# Reading a Binder Interface, One Mutation at a Time

## The starting design and how it sat

The target was a putative tRNA-binding protein from Spiroplasma, possibly just one domain of it.

Target sequence: MKFFVNYVKQFDTLVINWTNSIVNQTKTIDNITLLYNNEQIIGANIVNPDIDKSKTYYLEDVHLSAYAIETLKPYFDLKENEAQFIIAKVVECSPIEGTHLSLCKVFDGQNELQIVCGAKNVRQELLTVLATVGSFMPNGMQINPGKLKGHDSFGMLCSGKELNIGHIFDNQGIIEIEANDALIGKRIWEVI

The binder was a 64-residue miniprotein.

Starting design: MTEREKKIKKLEKLLKELEKEEKKGGNRNMYPLISIGITIVGSDYTDLASEFIEMLKKAIKKLK

No binding was measured for this account: the structures, and the rankings built on them, are all computed.

In the starting model, the binder met the target in three places. Its first helix lay near target residues Q10 and F11, with K13, L14 and E17 facing them. Its central stretch, residues 31 to 39, crossed a surface that was greasy in some places and polar in others. There, binder I36 sat among target V8, F11, T13 and V15, while Y31 lay against F4, N17, N139 and G140. Further along, the binder's S43 and Y45 reached target N24 and I22. One feature looked awkward: binder R28 sat close to target K161, and both carry positive charge.

Each candidate below is compared with the reference, meaning the best-ranked design at that point. The starting design was the first reference.

## L14N/R28Q

This candidate changed the first helix and the loop after it, and it ranked far worse than the reference, which stayed in place. In the reference, L14 rested on target F11, and R28 sat near K161. The candidate's predicted pose was too uncertain to show what N14 or Q28 did instead. Polar asparagine is probably a poor partner for the aromatic F11, but the two mutations came together, so neither can be singled out.

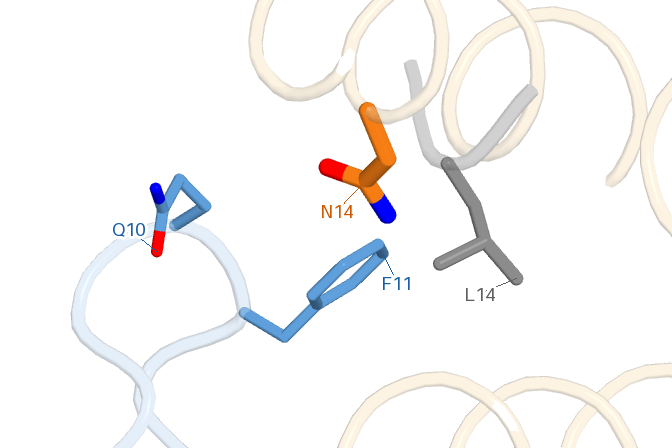
Close-up of L14N near target Q10 and F11, with the old side chain in gray, the new one in orange and the target's residues in blue. The close-ups each come from a single predicted structure, whose polar contacts are dashed; the text follows the consensus of the predictions, so the two can differ.

## Y31S/P32F

Two neighbors at the start of the central stretch were changed here. The candidate ranked far worse, and the reference was kept. Y31 had touched target F4, N17, N139 and G140, and P32 had also leaned on F4. With the mutations, the model no longer placed the binder with confidence, so the new contacts are unknown. Serine is much smaller than tyrosine and has no ring, which may have left F4 poorly covered, though P32F could equally have done the harm.

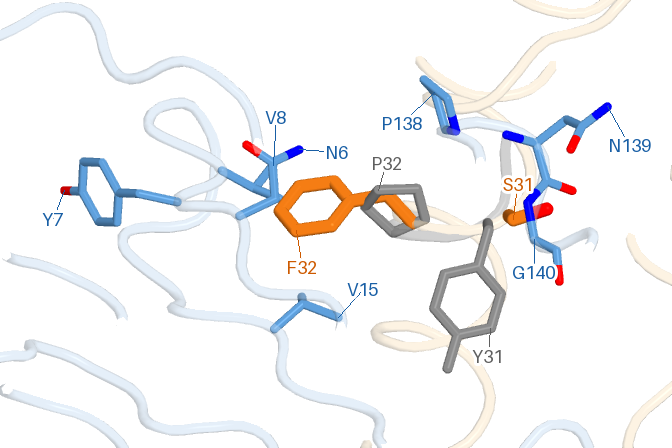
Close-up of Y31S and P32F, laid onto the earlier design's pose, near target N6, Y7, V8, V15, P138, N139 and G140.

## N27M/I38P

N27 sat in the loop before the central stretch and only grazed target N139; I38, within the stretch, lay against target V23. Changing both gave a candidate that ranked far worse, so the reference did not move. Again no reliable pose emerged. Proline cannot offer a backbone NH for hydrogen bonding and restricts the chain, so I38P may have disturbed the stretch itself, but N27M was not tested apart from it.

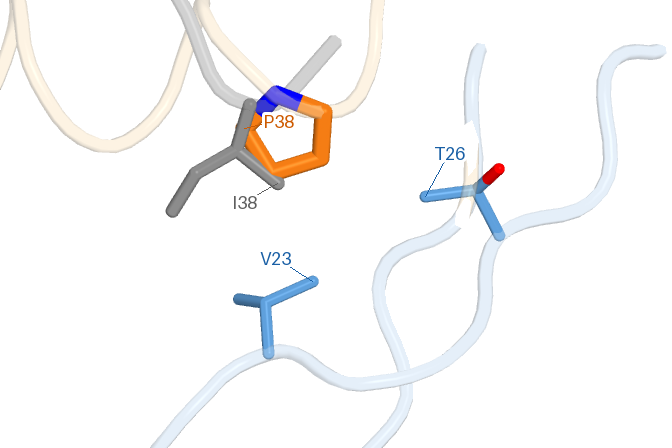
Close-up of I38P near target V23 and T26.

## L14F

Here L14 was changed alone, to another greasy residue. The candidate ranked far worse, and the reference stood. The leucine's contact with target F11 was replaced by a pose too uncertain to interpret. Since phenylalanine is also nonpolar, greasiness alone was evidently not enough; its larger, flatter side chain may not have suited the space leucine filled.

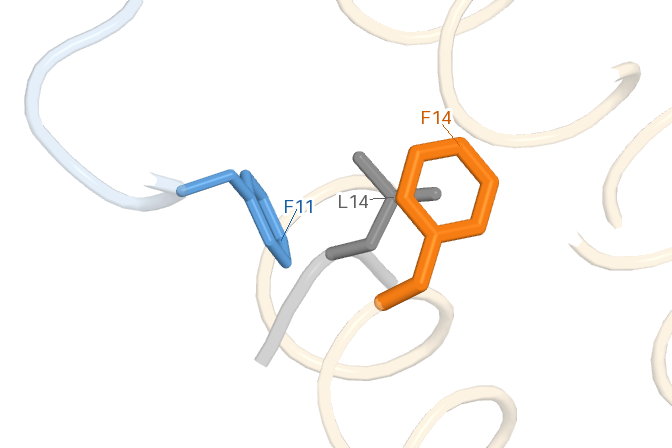
Close-up of L14F near target F11.

## K13E

K13, one position before L14, was switched from a positive to a negative side chain. This candidate ranked better and became the new reference. K13 had made an H-bond to the backbone of target Q10 and touched both Q10 and F11. E13 kept those touches and was modelled with an H-bond to Q10, while the binder's E17 gained contact with Q10. The contacts were therefore much alike before and after. Removing a positive charge from a lysine-rich helix may have helped.

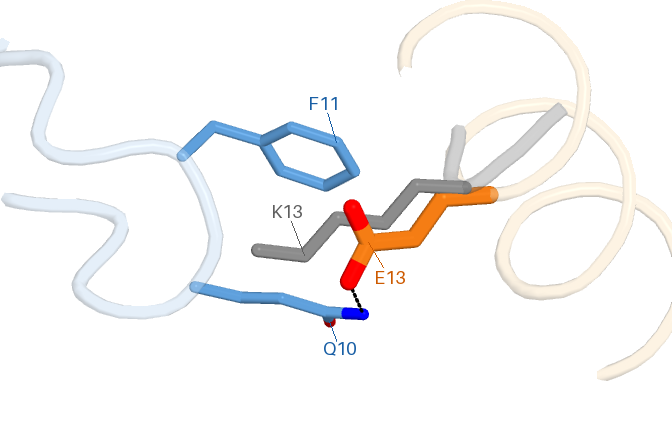
Close-up of K13E near target Q10 and F11.

## T39S/K61E

T39 sat at the far end of the central stretch, and K61 lay in the last helix, without steady contact with the target. Changing both gave a candidate that ranked better, and it became the reference, now carrying K13E/T39S/K61E. S39 kept what T39 had: contact with target T33 and an H-bond to N45. Both residues carry a hydroxyl, which may be why the swap was tolerated. E61 still had no steady contact. The contacts do not explain the gain, nor can it be divided between the two mutations.

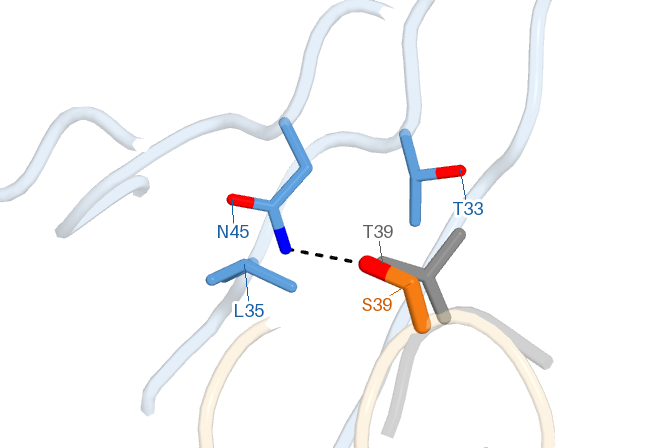
Close-up of T39S near target T33, L35 and N45.

## N27Q/Y31N

This candidate returned to the loop and to Y31, and it ranked far worse; the reference remained. In the reference, Y31 covered target F4, N17 and G140, and its backbone paired with that of P138. N31 kept only a faint touch on N139, and Q27 did little more. P32 picked up target V15, while S43 lost Q25. Asparagine is small and polar, so it probably could not replace the tyrosine's broad contact, although N27Q may have contributed.

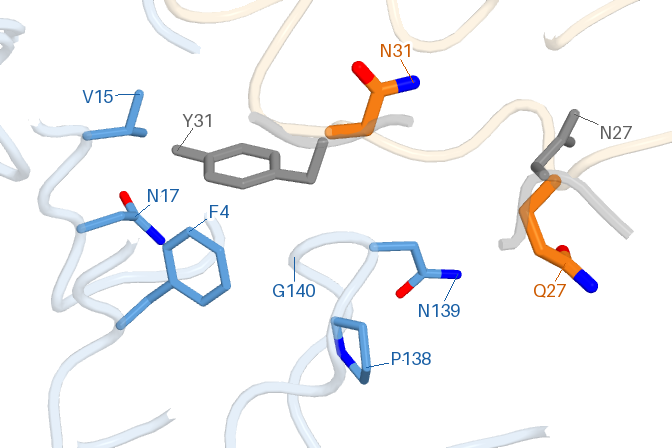
Close-up of N27Q and Y31N near target F4, V15, N17, P138, N139 and G140.

## E17L/S43N

E17 lay on the first helix, one turn past K13's position, and S43 in the loop after the central stretch. The candidate carrying both mutations ranked worse, leaving the reference unchanged. L17 still touched target F11 but lost Q10. N43 kept contact with target Q25 but gave up N24, including the H-bond S43 had made to its backbone. Losing polar contacts on both sides may explain the drop, without showing which mutation mattered more.

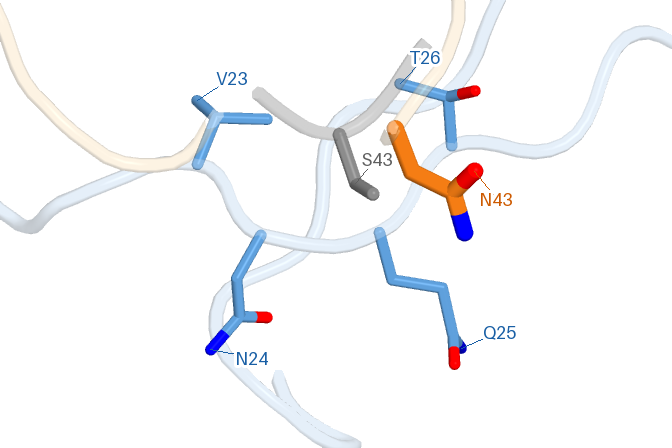
Close-up of S43N near target V23, N24, Q25 and T26.

## I36Y/G42K

I36 was the central stretch's main greasy contact, and G42 lay in the following loop, just brushing target T26. With both changed, the candidate ranked far worse, and the reference was retained. I36 had touched target V8, F11, T13 and V15; Y36 kept only F11 and T13. K42 still just brushed T26. Elsewhere, Y31's backbone H-bond with P138 disappeared, as did K10's contact with F11. Tyrosine is bulkier and more polar than isoleucine and may have fitted this greasy patch poorly, but G42K was changed too.

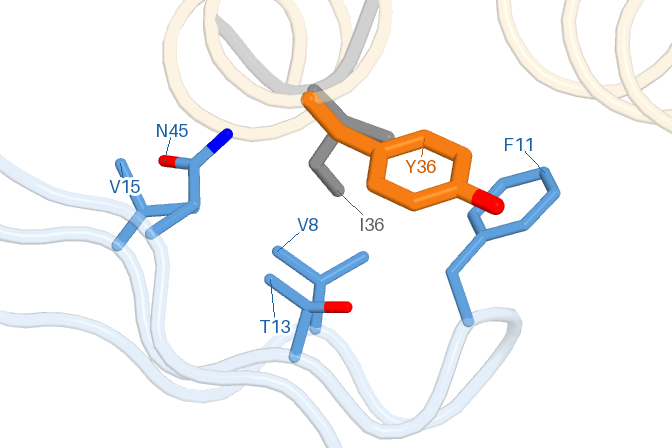
Close-up of I36Y near target V8, F11, T13, V15 and N45.

## Y31I

This time Y31 was changed by itself, to a greasy residue without a ring. The candidate ranked far worse, so the reference held. I31 touched target G140 and M141 but lost F4 and N17, along with the backbone H-bond to P138. P32 gained a contact with N139. With no second mutation to share the blame, the result suggests that the tyrosine's aromatic ring, and not just its greasiness, was useful here.

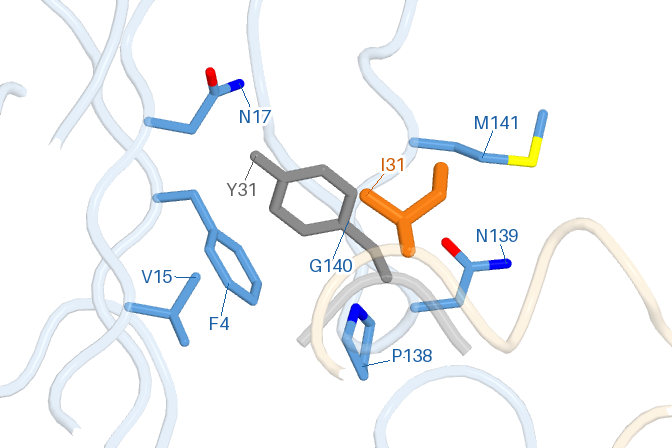
Close-up of Y31I near target F4, V15, N17, P138, N139, G140 and M141.

## N29S

N29 sat in the loop leading into the central stretch, lightly touching target P138 and N164. Its change to serine gave a candidate that ranked worse, and the reference was kept. S29 brushed the same two residues and N139 as well, so its own contacts hardly changed. What did go was the backbone H-bond between Y31 and target P138. Serine's shorter side chain may have supported this edge less well.

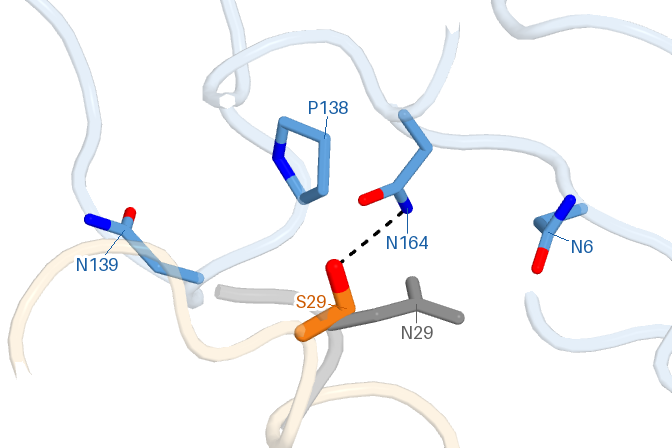
Close-up of N29S near target N6, P138, N139 and N164.

## E17R/Y45F

E17 was tested again, now with a positive side chain, together with Y45 in the loop facing target I22 and V23. The candidate ranked worse and was not carried forward. R17 made an H-bond to target Q10 but lost the packing against Q10 and F11. F45, lacking tyrosine's hydroxyl, kept only a slight touch on V23. A new H-bond between N29 and target N164 did not make up for this. Reversing the charge at position 17 may have been unfavorable, but Y45F clouds the reading.

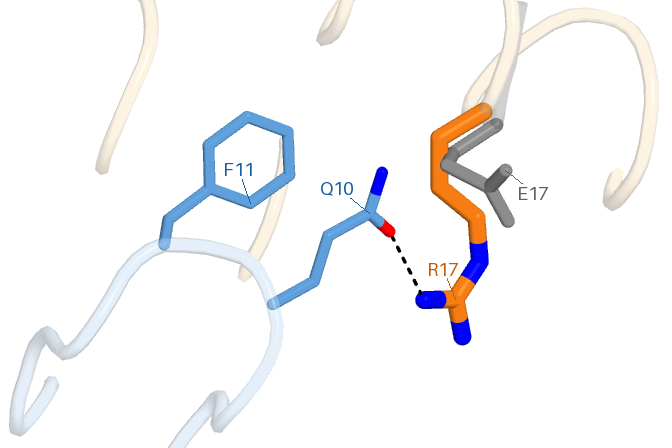
Close-up of E17R near target Q10 and F11.

## E13L

The glutamate introduced earlier at position 13 was replaced by leucine. The candidate ranked about level with the reference, which stayed as it was. L13 still touched target Q10 and F11 but lost the H-bond to Q10. That bond was therefore probably not essential to the predicted ranking. Glutamate and leucine both lack lysine's positive charge, which fits the idea that losing this charge was what helped.

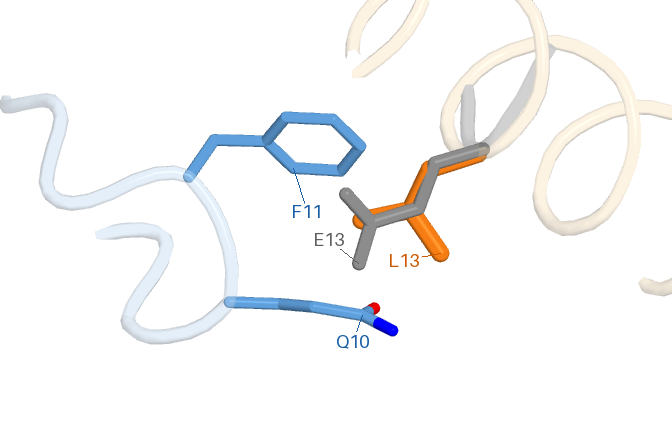
Close-up of E13L near target Q10 and F11.

## I36Q/I38A

Both isoleucines of the central stretch were changed, one to a polar residue and one to a much smaller one. The candidate ranked far worse, and the reference stayed. I36 had covered target V8, F11, T13 and V15, and I38 had covered V23; afterward the pose was too uncertain to read. Losing greasy surface at both positions is a likely cause, though their shares cannot be separated.

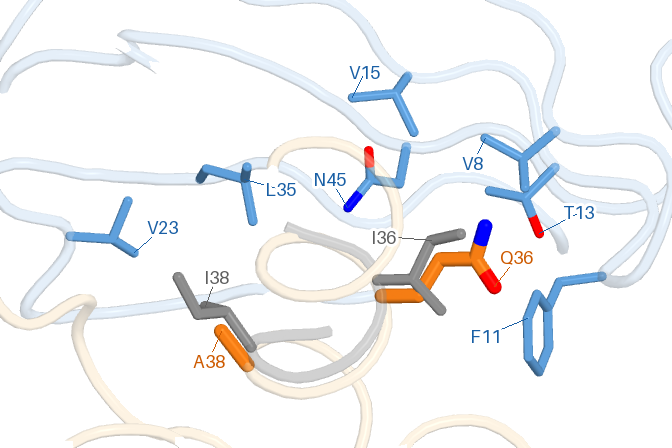
Close-up of I36Q and I38A, laid onto the earlier design's pose, near target V8, F11, T13, V15, V23, L35 and N45.

## L48T

L48 followed the loop at residues 43 to 45 and had no steady contact with the target. Its change to threonine ranked better, so the reference became K13E/T39S/L48T/K61E. T48 did not touch the target either. Nearby, D44 gained a backbone H-bond with target V23, while S43 lost Q25. These small shifts do not clearly account for the improvement.

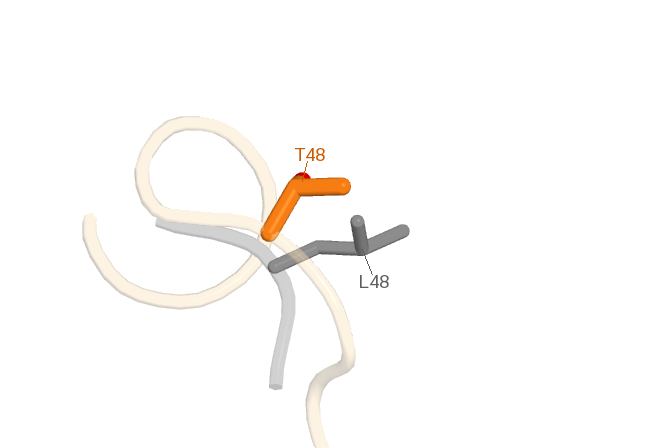
Close-up of L48T, where no target residue is close enough to be drawn.

## N29A

Position 29 was changed once more, this time to alanine, and the candidate ranked worse; the reference stayed. N29 had rested against target N164, whereas A29 only skimmed P138 and N164. Y31 gained an H-bond to N17, and R28 moved away from the like-charged K161, yet neither shift was enough to offset the change. Alanine is smaller than asparagine and nonpolar, so it probably made a weaker partner for N164.

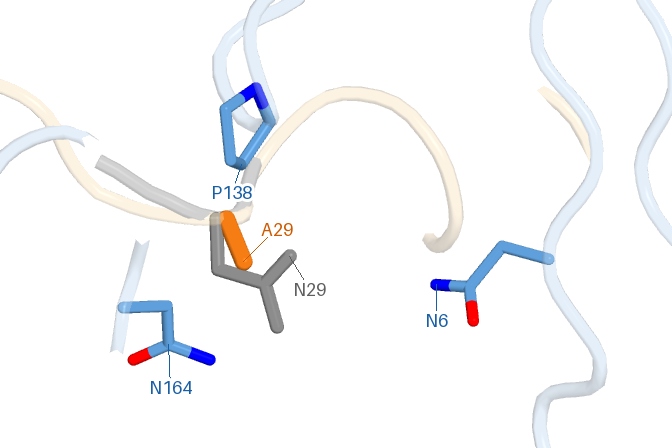
Close-up of N29A near target N6, P138 and N164.

## The best design

The overall best was K13E/T39S/L48T/K61E, which ranked far better than the starting design.

Final design: MTEREKKIKKLEELLKELEKEEKKGGNRNMYPLISIGISIVGSDYTDTASEFIEMLKKAIEKLK

Its modelled interface was confident. E13, L14 and E17 all touched target F11, and E17 also made an H-bond to Q10. Y31 and I36 kept their broad contacts, and S39 kept its H-bond to N45. R28 still sat near K161, although its backbone also bonded with that of N139.

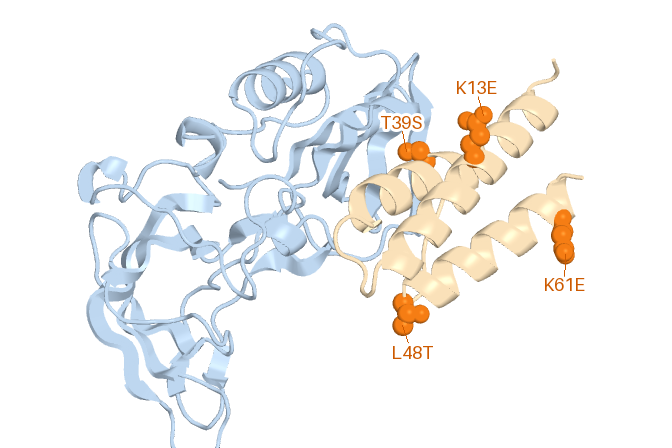
The whole final complex, with the target in pale blue, the binder in pale orange and the side chains that differ from the start as orange spheres.

## What this target wants from a binder

Around target F11, the predictions favor leucine at position 14: phenylalanine alone was heavily penalized, and asparagine failed as part of a pair. Position 13 tolerated either glutamate or leucine, and both seem preferable to lysine. Glutamate is the safer choice at 17, though leucine and arginine were each tried only beside another mutation.

On the central stretch, the clearest preference is for tyrosine at 31, which spans target F4, N17 and G140. Isoleucine failed there alone, and serine and asparagine failed in pairs. Isoleucine at 36 suits the greasy patch of V8, F11 and V15, and isoleucine at 38 suits V23. Every replacement at these two positions did far worse, but always in combination. A small hydroxyl residue at 39 can keep the H-bond to N45.

At the edge, asparagine at 29 is favored over serine or alanine near N164. Residues 43 and 45 are best left as serine and tyrosine, on weaker evidence, since their mutations were never isolated. Finally, L48T and the T39S/K61E pair are reminders that a predicted gain may come without any clear new contact, and should then be accepted without an invented reason.